Side-chain replacements in an antibody Fv against a PEP-CTERM protein

The target is a PEP-CTERM sorting domain-containing protein from Gammaproteobacteria, possibly a single domain of it.

Target sequence: MPPALPRRYAYLALLLSSLQPATAMLLYDNGPESAAGGIRLDETVVAQDFRLAAAALIDTVTFAGTERFVPSDFAWRIYADNSSKPGALLLEGSGTAVRTFLGTTATTTRYRYTLDIGALMLAAGDYWLGLSGSIGTTWSGTPDNGSSQTLLLDDDPFTDPFVGWKPALLVHPEQSFQILGTLQIDTPPTAALLGSAALALAAARRRTARRS

Starting Fv, numbered sequentially along each chain: VH: EVKLHQSGAELVNPGASVKISCKAPGYDFKDSTMEWVKQRPGHGLEWIGEIDVVYQQTNYNEKFKDKATFTADTSSNTAYMQLSSLTSDDSAVYYCAKSILVYWGQGTTVTVSS VL: DIELTQSPSSMYASLGERVTITCKASQDYYFYINWFQQKPGKSPKTLIYHNRRAKDGVPSRFSGSGSGQDYSLIISSLEFEDMGIYYCLQEGPYHTTFGGGTKLELK

Folding the sequences together gives this model.
């Protein structure tokens, strides 16, 4: 801070910078796309688990895939974990993806699909991403990372009247995706705020006191 | 149950073109792609490609991209495959199918005179 | 592309015999295998879709099984009308792939 600025303006600048929209950051990465396989998104909901190491506002999903046609909307769902299966539905939506061409292999034309899923505040913990897509879309696999397996929503009335989640029949089926958003930083340690008190004390403390 | 009805047999000269039609029930026409399959005597089945009839987008097997052209008319629930520059190798039975080849048409025999 | 290897390419079986036809995928890419029957001069008729679901009107002696890369069509008790060629198919990332077929003939 320049010496010409009072300390309360320095705190206002810190508070204003904390109010600025943060660039979405990588919160979870299930792995890179693989040419070895994938799973269709146009028949049922496909789910994969993820973990957040800290509380965060998630707002973006990226995933690798292939397409036979230019996709229309993808549908997304975020579930709480329930004994290593999707549990309570926390968020759902649909929309077009930003499509980034990644290149062509001998067997596939690869894309990264970026979905703006809105916003969802989540505590640290385990969750599930569910995806479905338009005709001819696929969610690309990733090399086995030792996490849980891909699940399919069995909503076919011919197999069972019970709708439930079943394992994908692929050997070690892992899907390539990333969760992006903003770490929750609204409560840095009070000692750290006090340690920087000379620069932004009054505004930050008043803001913190009004929230509590 | 989806029932697909194809146009009748064709006898054509080499170098000519032919257009095969496939009509689906209106309730099903938009629910899946229309797919096309070639079968020659003594040979297996070959997938020619597919069309998303809603957005009129096509996906061709590379072997057939210079041979076949797909179109669709949603007002009549009819898809079409045109085969161009016909040779004796194009003599075959051609099928339309829907729902990842669950529902099949009756077939259209194309004979290219020698 | 995914290859489907069907076995056997042809076989003879007696009436009342249990018949098993296999289909092996080169990759574990898509879950659903469809099975269809074709009689000479006729269009294909789907028997089984989504691995094990019988199409309406298909006799109960037909069933599908398998997972991952290995799939089977089973005829529990062969009848005369079951003669013909049987195919599996699977959708791939760009193209749909057919098995080579299995010709089933009466002993």

All structures and outcomes here are computed, with binding predicted from a model's scoring of the interface rather than measured.

The first variant is light-chain Pro93Asp, and its predicted effect against the starting design, our initial baseline, is negative. Pro93, in CDR-L3, rests against target Thr108. The aspartate variant cannot be placed reliably, so there are no new contacts to inspect. Proline restrains the backbone and offers a small nonpolar surface, and losing either could matter here.

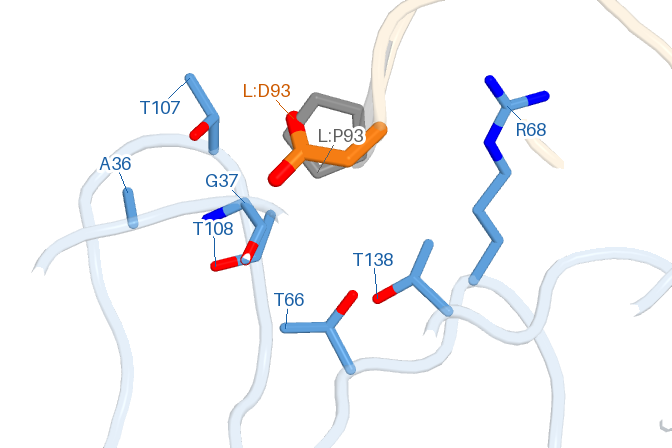
Light-chain Pro93Asp near target Thr107, Thr108 and Arg68, with the old side chain gray, the new one orange and target residues blue. The close-ups each come from a single predicted structure, whose polar contacts are dashed; the description keeps to bonds found in a majority of the models.

Light-chain Tyr29Val, in CDR-L1, has much lower predicted affinity than the baseline. The tyrosine lies across target Ala36, Gly37 and Gly38, a stretch with so little side chain that a flat ring can approach the backbone. Short, branched valine probably cannot cover that surface, though the model finds no dependable pose in which to check.

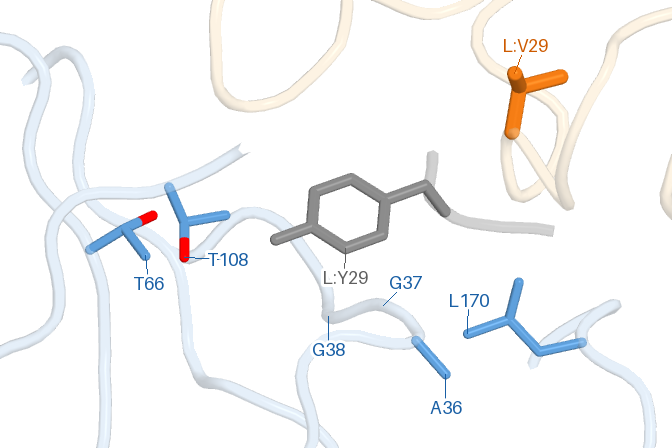
Light-chain Tyr29Val laid onto the earlier design's pose, with target Ala36, Gly37 and Gly38.

With light-chain Tyr29Arg, the predicted effect is strongly negative, and the binding mode is again unresolved. Arginine has ample reach, but it is flexible and charged. Taken with valine, this suggests that the glycine-rich patch favors a broad aromatic face, for which neither length nor hydrophobicity alone substitutes.

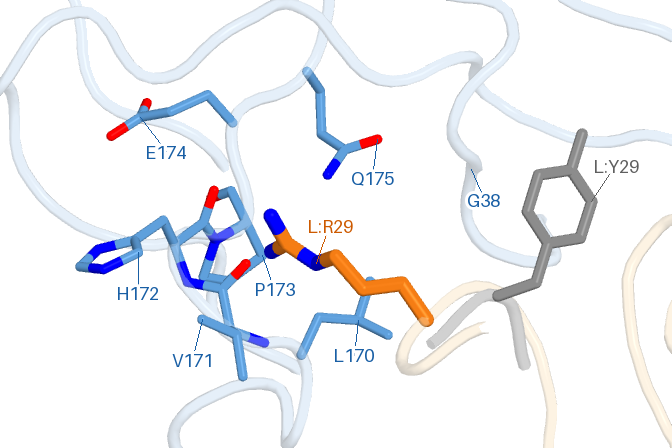
Light-chain Tyr29Arg superposed on the earlier design's pose, with target Gly38, Leu170, Val171 and His172.

Heavy-chain Ile100Tyr, in CDR-H3, is superior by the score. Isoleucine contacts only target Arg40. Tyrosine keeps that contact, extends to Asp42, Glu43 and Ile135, and hydrogen-bonds to Asp42. A longer ring with a polar tip plausibly suits this mixture of charged and nonpolar groups. The variant becomes the baseline.

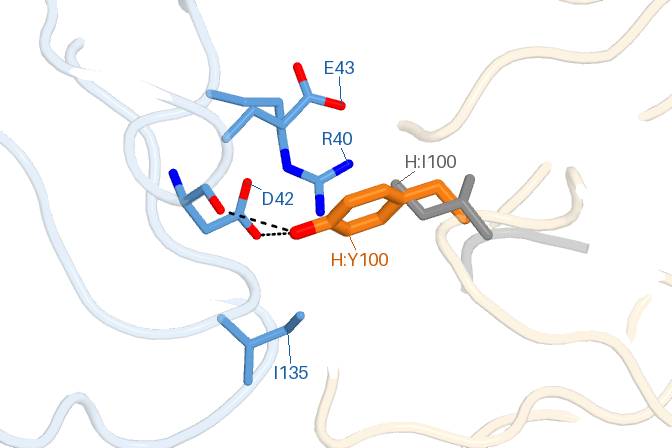
Heavy-chain Ile100Tyr with target Arg40, Asp42, Glu43 and Ile135.

Predicted affinity is far lower for heavy-chain Glu50Tyr. This CDR-H2 glutamate forms a salt bridge with target Arg68 and sits against Phe69. Tyrosine removes the charge and adds bulk, either of which could explain the result, but the modelled complex is too uncertain to distinguish them.

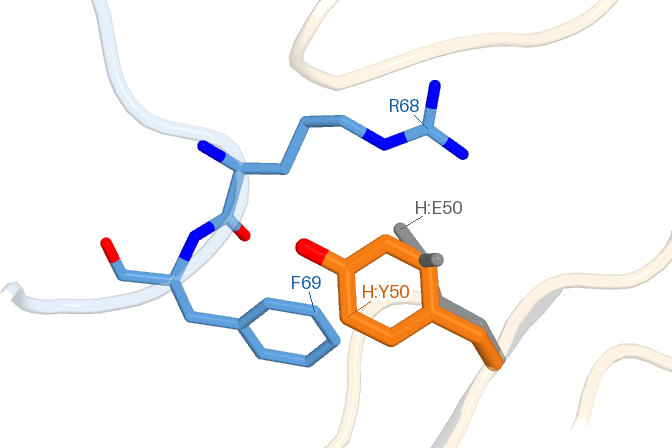
Heavy-chain Glu50Tyr laid onto the earlier design's pose, beside target Arg68 and Phe69.

Light-chain Arg53Leu, in CDR-L2, is inferior by the score. Arginine makes a salt bridge with target Asp156 and a hydrogen bond to Thr159, whereas leucine merely leans on Thr159. Those polar interactions seem to be worth more than any relief from moving a positive charge away from target Lys166. The baseline keeps Arg53.

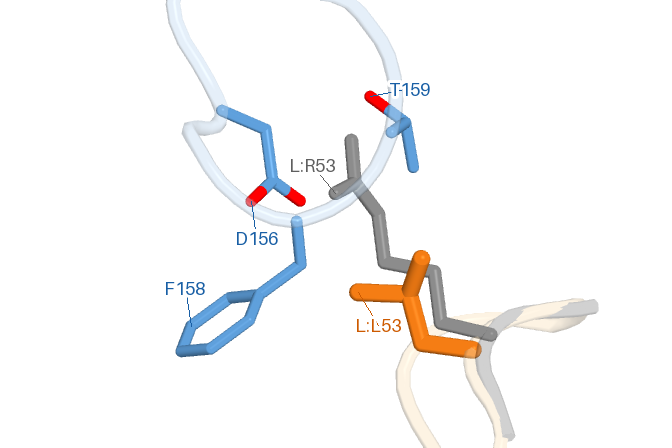
Light-chain Arg53Leu with target Asp156, Phe158 and Thr159, the old binder laid onto the new pose.

Light-chain Pro93Tyr and Thr96Glu, made together, have a large negative predicted effect. In the baseline, Pro93 nestles against target Thr66 and Thr108, while Thr96 hydrogen-bonds to Arg68. A glutamate near an arginine looks attractive on paper, but it is longer than threonine, just as tyrosine is much bulkier than proline. No trustworthy pose emerges, and the loss cannot be assigned to either replacement.

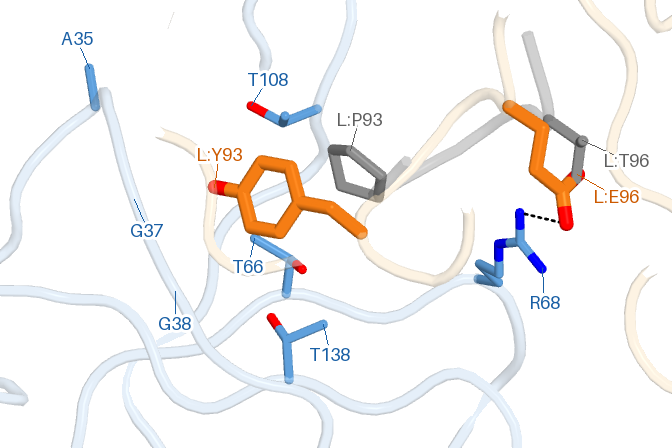
Light-chain Pro93Tyr and Thr96Glu with target Thr66, Arg68 and Thr108.

The pairing of light-chain Phe31Gln with Pro93Asn is far inferior by the score. Phe31, in CDR-L1, contacts target Thr138, and Pro93 contacts Thr66 and Thr108. Both rings give way to polar amides, which may fit these threonine surfaces less well. The model cannot settle on an arrangement, and the two effects are inseparable.

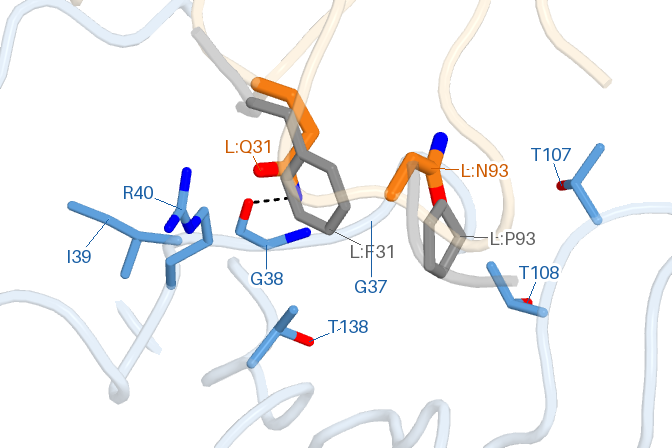
Light-chain Pro93Asn and Phe31Gln with target Gly37, Thr108 and Thr138.

For heavy-chain Thr33Tyr, in CDR-H1, predicted affinity is sharply lower. The small threonine already touches target Phe69 and Ile135. An aromatic might seem a natural partner for them, but there may simply be no room for one. With the variant's position on the target uncertain, crowding remains an inference.

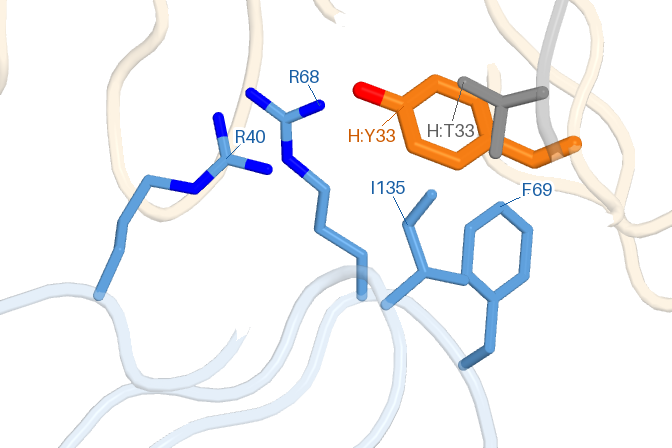
Heavy-chain Thr33Tyr with target Phe69 and Ile135.

Combining heavy-chain Val102Met with light-chain Asp28Val gives a negative predicted effect. In CDR-H3, Met102 reaches target Phe158, where valine had no consistent contact. In CDR-L1, however, Asp28 lay against Val171 and hydrogen-bonded to His172, and Val28 only grazes Ala36. The neighbors shift as well: light-chain Tyr30 trades Leu170 for Ala36 and Val171, Phe31 takes over Gly37 from Tyr29, and Arg53 loses its packing against Asp156. Disturbing CDR-L1 may outweigh the methionine contact, although neither replacement is tested alone and neither is kept.

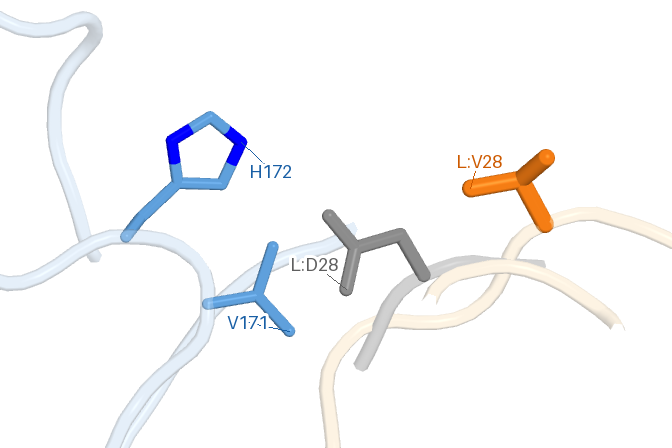
Light-chain Asp28Val with target Val171 and His172.

Heavy-chain Lys30Arg together with light-chain Tyr29Asp is much inferior by the score. Lys30, in CDR-H1, only brushes target Ile135, and arginine preserves its charge. Tyr29 covers Gly37, and aspartate exchanges that ring for a short acid. The earlier results at position 29 make this the likelier cause, but the pairing does not isolate it and yields no reliable geometry.

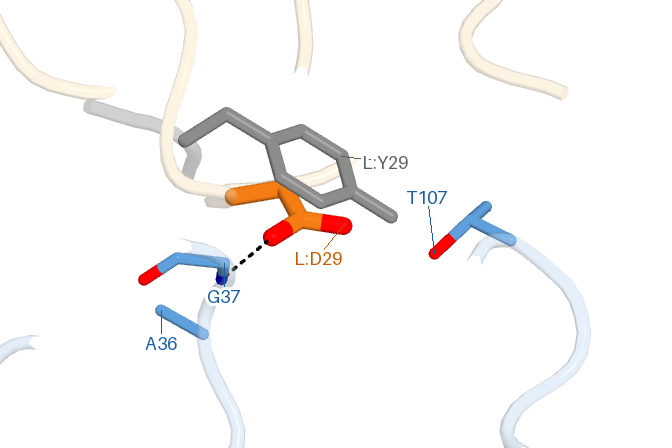
Light-chain Tyr29Asp with target Ala36, Gly37 and Thr107.

Light-chain Tyr94Leu, in CDR-L3, has higher predicted affinity. In the baseline the tyrosine contacts target Thr107, while leucine meets both Thr107 and Thr108. A compact aliphatic side chain may fit their methyl groups better. Elsewhere, light-chain Tyr30 loses contact with Leu170 and Arg53 its packing against Asp156, so the contacts explain the gain only partly. Leu94 joins heavy-chain Tyr100 in the baseline.

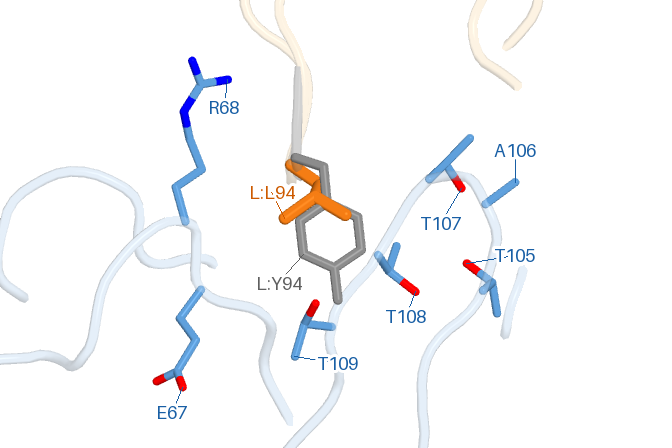
Light-chain Tyr94Leu with target Ala106, Thr107 and Thr108.

The predicted effect of light-chain Pro93Val is strongly negative. Valine is nonpolar and close to proline in size, so it might be expected to preserve the contact with target Thr108, yet the model cannot dock the variant with any certainty. Every variant that removes Pro93 has fared worse, which points to proline's particular shape or its hold on the loop backbone.

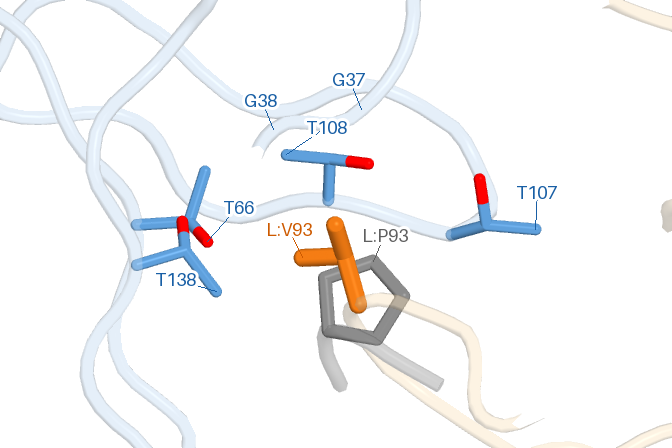
Light-chain Pro93Val with target Thr66, Thr107 and Thr108.

Heavy-chain Glu35Ala combined with light-chain Tyr32Pro is superior by the score. Locally, both remove interactions. Heavy-chain Glu35 had a salt bridge with target Arg68, and alanine makes no lasting contact. Tyr32, in CDR-L1, lay against Arg40 and Glu43, which proline scarcely reaches. The gains appear elsewhere in the light chain: Ile2 meets Thr107, Tyr30 recovers Leu170, and Glu91 forms a salt bridge with Arg40. The smaller residues may let the loops seat differently, but neither can be credited alone. Both are carried forward.

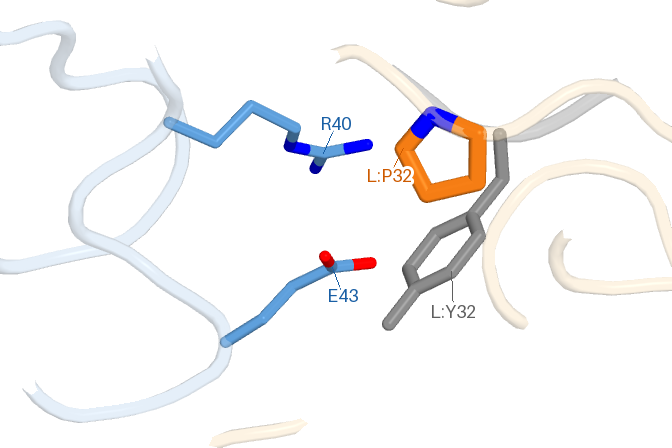
Light-chain Tyr32Pro with target Arg40 and Glu43.

That variant is the best overall, carrying heavy-chain Glu35Ala and Ile100Tyr with light-chain Tyr32Pro and Tyr94Leu. Its predicted affinity is much higher than that of the starting design, and its interface is modelled with moderate confidence.

Final sequence: VH: EVKLHQSGAELVNPGASVKISCKAPGYDFKDSTMAWVKQRPGHGLEWIGEIDVVYQQTNYNEKFKDKATFTADTSSNTAYMQLSSLTSDDSAVYYCAKSYLVYWGQGTTVTVSS VL: DIELTQSPSSMYASLGERVTITCKASQDYYFPINWFQQKPGKSPKTLIYHNRRAKDGVPSRFSGSGSGQDYSLIISSLEFEDMGIYYCLQEGPLHTTFGGGTKLELK

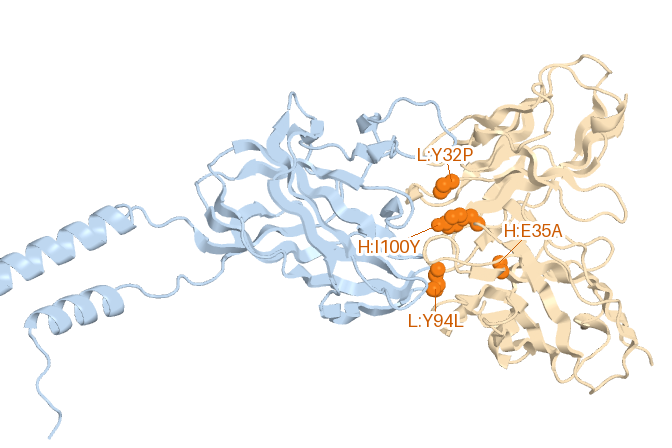
The whole final complex, with the target pale blue, the binder pale orange and side chains that differ from the start as orange spheres.

Against this target, the predictions favor an aromatic at light-chain 29 over Gly37 and Gly38, proline at light-chain 93 against Thr108, and leucine at light-chain 94 beside Thr107 and Thr108. In the final model, light-chain Asp28 and Tyr30 also hydrogen-bond through their backbones to Gly38, while Tyr30 and Phe31 lay their rings against Leu170 and Thr138, respectively. Tyrosine is preferred to isoleucine at heavy-chain 100, near target Arg40, although its Asp42 hydrogen bond does not persist in the final model.

The predictions also favor specific charge partners: heavy-chain Glu50 for target Arg68, light-chain Arg53 for Asp156 and, on structural evidence alone, light-chain Glu91 for Arg40. Not every salt bridge is needed, since heavy-chain Glu35 can go, at least alongside light-chain Tyr32Pro. They argue against bulky rings at heavy-chain 33 and 50 beside target Phe69, against aliphatic or charged substitutes for light-chain Tyr29, and against replacing light-chain Pro93, even with something of similar size.